The surface in question is a mostly helical patch near the C-terminal end of FAD synthase from Mesoplasma. It offers greasy leucine and isoleucine side chains, with polar and charged residues among them. Our starting design, a 63-residue minibinder with two helices, covers this patch.

Target sequence: MELIKIEIDNLKVIAKKIAKFKRPFVATIGNFDGMHLYHQKVLAKAKEWSQYYDLPMVVISFSQNIYDYLNYEENRITSTKQKAEYIEKVYESELFIEVLTNDELVNTPKETFLNILKETFNIVRVVEGADFRFGAQGKGTVIDLQAVFGLENVWVEPRANEISSTKIRKLLKNGDKQAANDLLGIKVK

Starting binder: EKLTPEQKETLEKIADTIDKQAEIEIRERKKAGFDLKEYFEKMIPVNQELLRLLAKMEELLNQ

Predicted structure:
Amino acid sequence: MELIKIEIDNLKVIAKKIAKFKRPFVATIGNFDGMHLYHQKVLAKAKEWSQYYDLPMVVISFSQNIYDYLNYEENRITSTKQKAEYIEKVYESELFIEVLTNDELVNTPKETFLNILKETFNIVRVVEGADFRFGAQGKGTVIDLQAVFGLENVWVEPRANEISSTKIRKLLKNGDKQAANDLLGIKVK
Amino acid sequence: EKLTPEQKETLEKIADTIDKQAEIEIRERKKAGFDLKEYFEKMIPVNQELLRLLAKMEELLNQ
């Protein structure tokens, strides 16, 4: 597996590396810090989807959480090397890209980020959690991914409060709109 | 405020779809000779239906 560190506004080296694969990628994007169960579900689906389509898997991560960056903090649990080695061994990713967290990244419009994923990184399929955000001011969502890559090419892992059919059926017997909002994680204006 | 009949119907479909996901997960992964292609062929349309139903329910709750 290759580990490549980049700046979002300097893509020459990564473009050359991507060209050597001569195949498009299945990708997942996230901080993946601490490898929470939810992260493991997303990574496992990306591996399975990579195998289903017979495409190489790429993981895209960041040198620092954007919230920590904006607050001048360093709260990383695991190093980039530790993350990349674990992900390679367990999920068999063929490429790991670390994007430097800086002002250029923080201010990158969602449309620009999506274009880099599709045209520079040669990604055709994406696996993400439902609450994934990207782009300037966090305006990018999984809906934007679906619009760019196609609905059938984006796997969205449900996250909302570990919803179970048992909890929903209890809600149907005794619940109201507020209980439904709470269970489903839906924000009512 | 009480759930409308359409909200209740959509919730029932969500519950049924989650049960279907669980059934596919258990049946396919516990098979001798687990087949990833069969798993995704069965799971992808069910996952897409769940996402559709969740989006519909969000719309209904925001009316």

Every structure and binding outcome here comes from a computer prediction, with nothing measured at the bench.

At the outset, the binder's first helix lays L11, I14 and A15 against the target's I168. Binder D16 and D19 form salt bridges with target R169, and the end of the second helix rests around target L184 and I186. Each round makes one or more swaps in the template, meaning the best binder so far.

## Round 1: positions 11, 15 and 40

The swaps are L to Y at position 11, A to D at position 15 and F to L at position 40. Their predicted effect on binding is a large impairment, and the variant cannot be placed reliably on the target.

In the template, L11 nestles among the target's I168, L171 and L172, while little A15 sits against target S165, I168 and R169. Binder F40 has no consistent partner. A bulky tyrosine could crowd this patch, and an aspartate could bury a charge in it, but the three swaps cannot be judged separately.

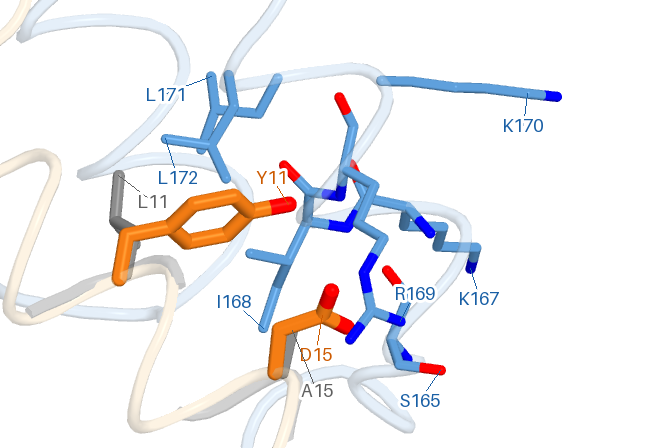
L to Y at position 11 and A to D at position 15 near target I168, R169 and L172, with old side chains gray, new ones orange and target residues blue. Each close-up shows one of several predicted models, with close polar atoms joined by dashes; some don't hold up in repeat predictions, and the text doesn't count them.

## Round 2: position 1

The binder with E to Q at position 1 is predicted to roughly match the template, which stays. Either residue lies against the target's K177 and forms a hydrogen bond with it, backbone to backbone. That bond needs no particular side chain, which may be why removing the charge matters so little.

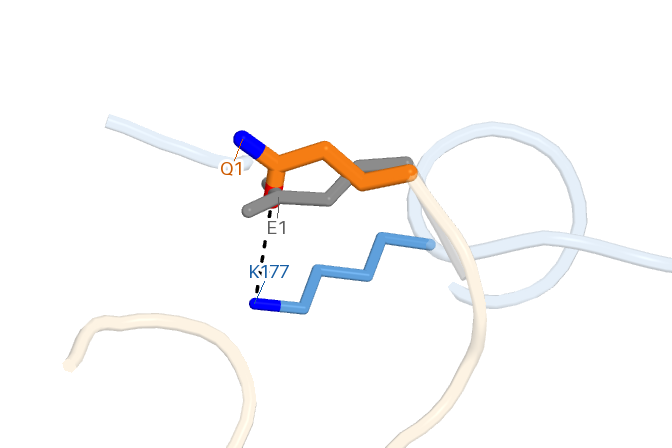
E to Q at position 1, beside target K177.

## Round 3: positions 54, 58 and 62

After L to M at position 54, E to K at position 58 and N to Q at position 62, predicted affinity is reduced, so none is kept.

All three lie late in the second helix. In the template, E58 leans on target I186, L54 grazes target L184, and N62 only brushes the target's tail. Reversing the charge at 58 is the most drastic change chemically, but the variant has no dependable binding position from which to read a cause.

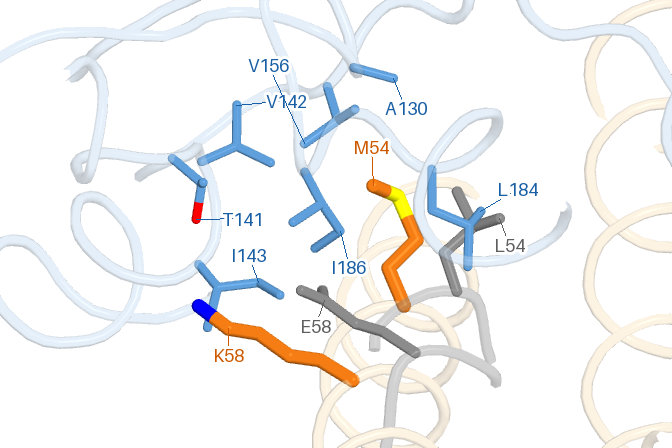
L to M at position 54 and E to K at position 58, with target I143, L184 and I186.

## Round 4: position 36

Swapping L to I at position 36 is a probable wash for predicted binding. The leucine, in the second helix, has no regular contact with the target, whereas the isoleucine meets target E48. Binder F40, M43 and Q48 also pick up target K45, W155 and E152, respectively. These extra contacts bring no clear benefit, and the template keeps its leucine.

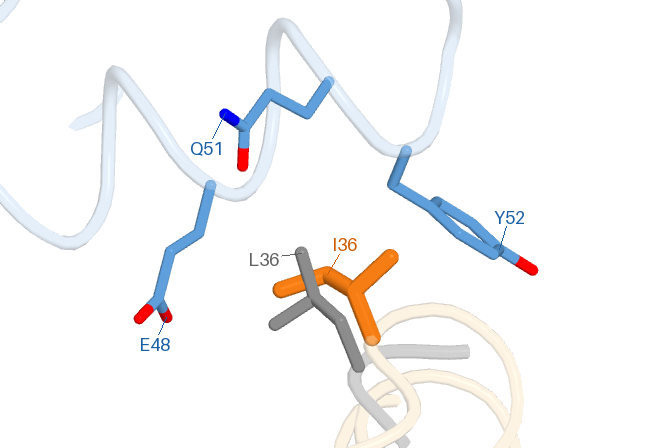
L to I at position 36, near target E48, Q51 and Y52.

## Round 5: positions 12, 29 and 51

The binder with E to N at position 12, R to A at position 29 and L to R at position 51 is predicted to underperform the template, and is dropped.

Of the original residues, only E12 consistently touches the target, at L172. The variant settles into no convincing arrangement, so contacts cannot explain the loss. Asparagine is a poor helix former, and arginine puts a charge where a greasy leucine was. Either could contribute, as could the loss of binder R29.

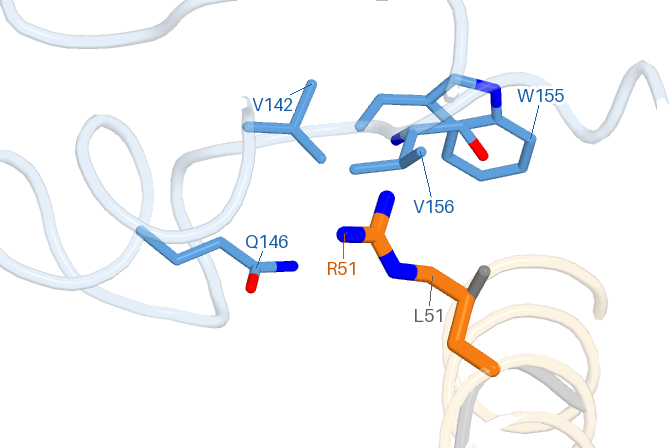
L to R at position 51, with target V142, Q146, W155 and V156.

## Round 6: position 54

Predicted affinity after L to Y at position 54 is essentially unchanged, and the template stays. The leucine skims target L184, and the larger tyrosine makes only glancing contact with target I163, L184 and I186.

The binder does shift. Its Q21 and E25 reach target L37, its R29 hydrogen-bonds to the backbone of target M35, and its L61 leaves target A180. The ring seems to be accommodated without finding a snug home.

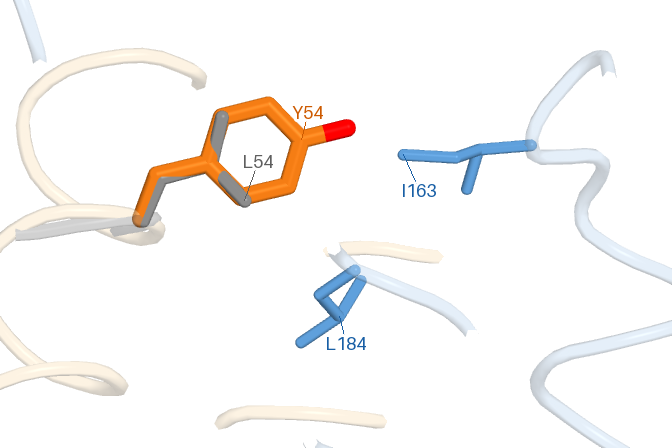
L to Y at position 54, beside target I163 and L184.

## Round 7: position 12

Changing E to L at position 12 comes out as a likely wash in the prediction, and is not carried forward. Both side chains rest on the target's L172. Pairing leucine with leucine sounds attractive, but the carbon stem of glutamate may already supply what this contact needs.

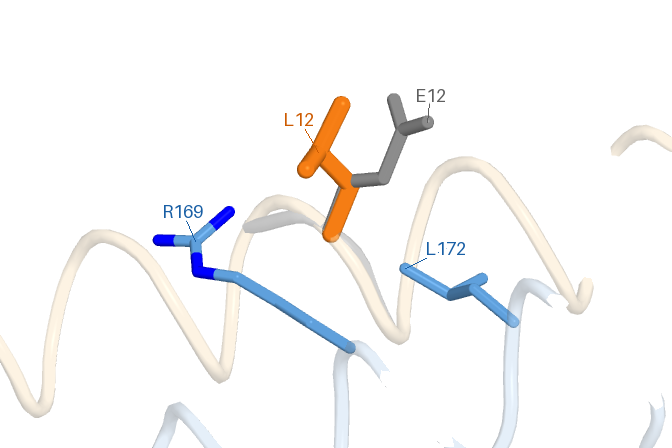
E to L at position 12, with target R169 and L172.

## Round 8: positions 1, 55 and 58

The binder with E to Q at position 1, A to L at position 55 and E to D at position 58 is predicted to outbind the template. It becomes the new template, with all three swaps.

Binder Q1 keeps its backbone bond to target K177 and adds a further hydrogen bond there. Where A55 had no steady partner, L55 reaches target I143. The shorter D58 also touches I143 while staying on target I186. Farther away, binder E25 forms a salt bridge with target K45, and binder F40 and M43 settle against target K45 and W155, respectively.

Since the position 1 swap made little difference alone, a closer fit around I143 is a tempting explanation. Still, the swaps may cooperate, and no single one can claim the gain.

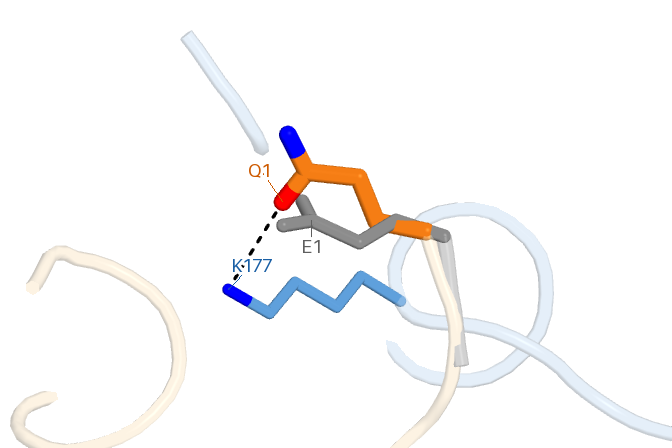
E to Q at position 1, next to target K177.

## Round 9: positions 18, 40 and 44

After I to E at position 18, F to M at position 40 and I to T at position 44, predicted affinity is sharply reduced. No trustworthy placement emerges, and the template stands.

In this template, I18 touches target P158 and I44 touches target Y52. Binder F40, unengaged at the start, now sits among the target's K45, E48, W49, Y52 and W155. The swaps remove a ring from that aromatic cluster and make two greasy positions charged or polar. Lost hydrophobic packing is a reasonable inference, though each swap's share is unknown.

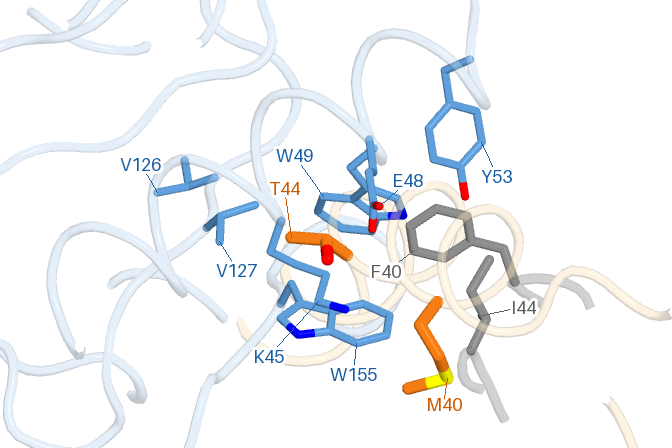
F to M at position 40 and I to T at position 44, with target K45, E48, W49 and W155.

## Round 10: position 36

On the current template, L to I at position 36 is a probable impairment to predicted binding, so leucine stays. The leucine now rests on target E48. Isoleucine keeps that contact and adds target Q51, while binder L61 gains target N181.

The contacts do not explain the decline. The same swap was neutral in round 4, which suggests that its effect depends on the rest of the interface.

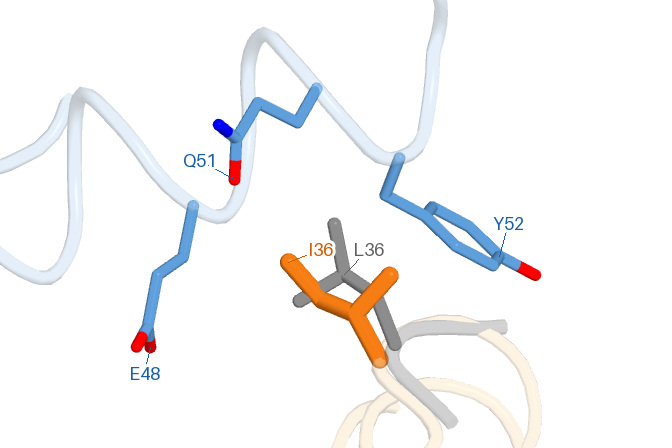
L to I at position 36, alongside target E48, Q51 and Y52.

## Round 11: position 50

The binder with L to Y at position 50 is predicted to outbind the template by a wide margin, and takes its place.

From the middle of the second helix, leucine touches the target's P158. Tyrosine holds on to P158 and also reaches V156 on a target strand. Aromatic rings often stack well against proline, and the broad, flat side chain probably covers this nonpolar stretch more fully.

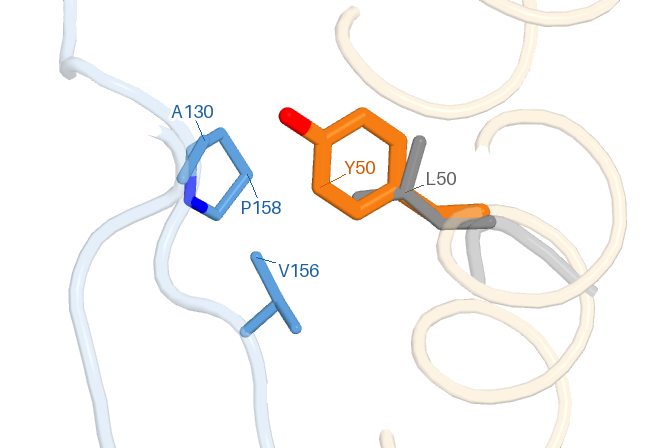
L to Y at position 50, with target A130, V156 and P158.

## Round 12: position 48

Predicted affinity after Q to P at position 48 is greatly reduced, and the swap is discarded. The glutamine lies against target E152, while the proline variant has no reliable bound arrangement. Proline lacks the backbone hydrogen that a helix needs for its internal bonding, so it likely distorts the second helix and displaces the neighboring contacts too.

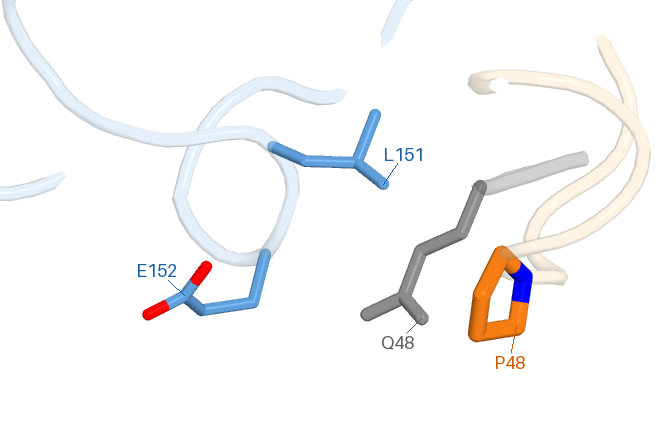
Q to P at position 48, near target L151 and E152.

## Round 13: position 44

Swapping I to L at position 44 is computed to impair binding severely, so the template keeps isoleucine. Binder I44 presses against the target's Y52, but leucine finds no lasting contact.

The two residues have the same atoms and differ only in where they branch. Shape therefore seems to matter here beyond greasiness, although the lost contact may not account for the whole drop.

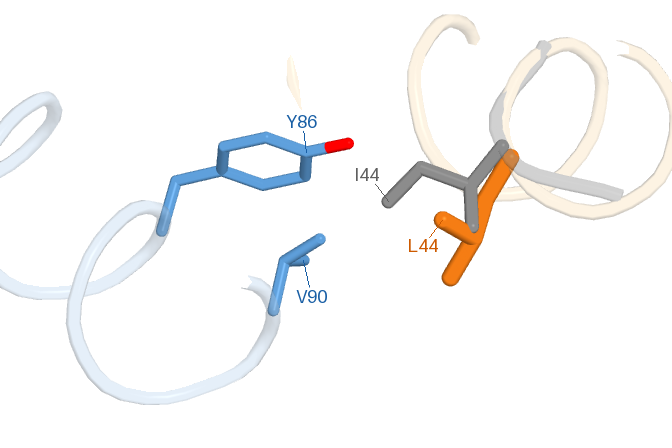
I to L at position 44, with target Y86 and V90.

## Round 14: position 1

The binder with Q to H at position 1 is expected to bind about as well as the template, and Q1 stays. The backbone hydrogen bond to target K177 is present with either residue. As in round 2, the main chain appears to do the work at this end of the binder.

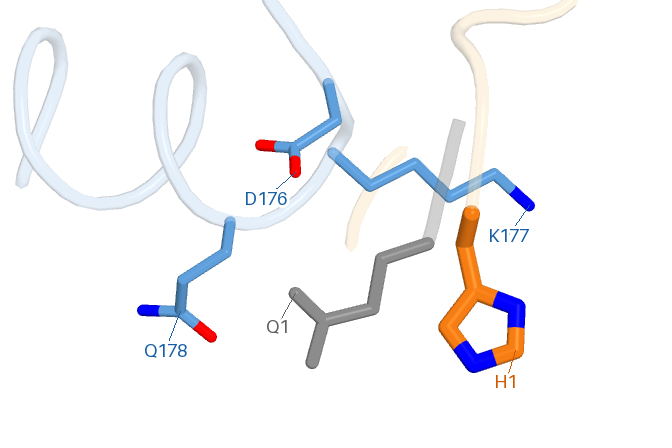
Q to H at position 1, beside target D176, K177 and Q178.

## Round 15: positions 19, 55 and 58

After D to E at position 19, L to Y at position 55 and D to E at position 58, modelled affinity falls steeply. The template is unchanged.

Binder E19 preserves the hydrogen bond to target S165 and the salt bridge to target R169. Binder Y55 still touches target I143 but loses Q146, and binder E58 keeps target I186 but loses I143. Elsewhere, binder Q48 parts from target E152, while binder I18 and L61 gain target I163 and I186, respectively.

Every swap enlarges a side chain, so together they may push the second helix out of its close fit. Which matters most is unresolved.

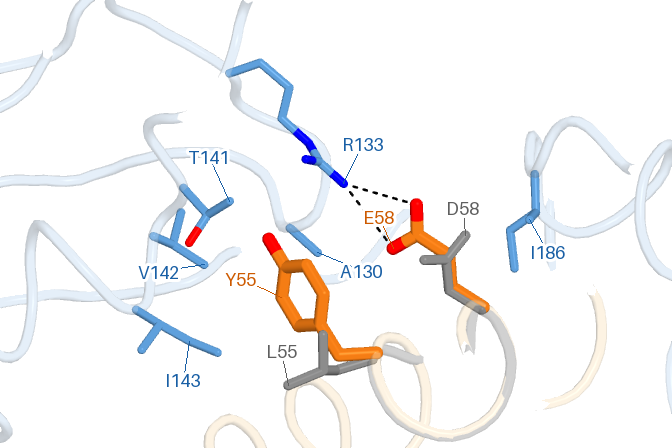
L to Y at position 55 and D to E at position 58, with target V142, I143 and I186.

## Round 16: position 12

Changing E to D at position 12 is a probable improvement in predicted binding, and the swap joins the template. Aspartate keeps glutamate's contact with target L172 and adds a salt bridge to target R169. Binder I18 also gains contact with target I163.

The charge is the same, so the shorter side chain presumably positions it better. That fits round 7, where leucine replaced a glutamate that had no salt bridge to lose.

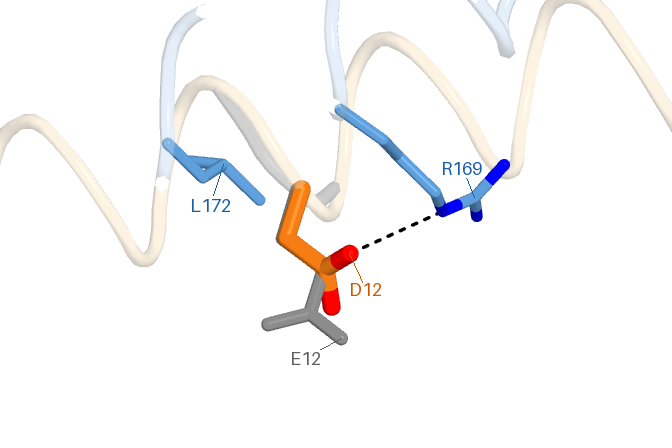
E to D at position 12, beside target R169 and L172.

## What this target wants

The best design is the round 16 binder, predicted to bind far better than the start. It carries E to Q at position 1, E to D at position 12, L to Y at position 50, A to L at position 55 and E to D at position 58.

Final binder: QKLTPEQKETLDKIADTIDKQAEIEIRERKKAGFDLKEYFEKMIPVNQEYLRLLLKMDELLNQ

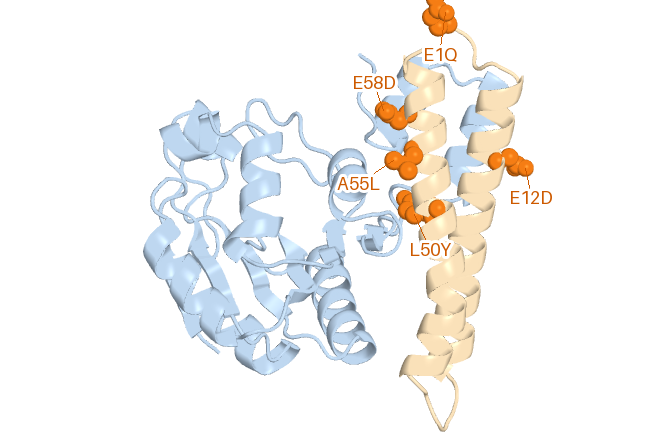
The whole final complex, with the target pale blue, the binder pale orange and side chains that differ from the start as orange spheres.

On the binder's first helix, the predictions favor a compact nonpolar face with short acids beside it. Binder L11, I14 and A15 cover target I168, and binder I18 meets target I163. Aspartates at positions 12, 16 and 19 gather around target R169.

On the second helix, they favor well-fitted hydrophobic and aromatic side chains. The clearest cases, each tested alone, are tyrosine at 50 against target V156 and P158, isoleucine at 44 against target Y52, and leucine at 36 against target E48. Phenylalanine at 40 in the target's aromatic cluster, and leucine at 55 with aspartate at 58 around target I143, are supported only by grouped swaps. Position 1 bonds through its backbone and tolerates several side chains.

The predictions argue against proline within the second helix and, less directly, against adding bulk or charge to closely packed positions. They also counsel care in trading leucine and isoleucine, because once the second helix is engaged, even that small change in shape can be costly.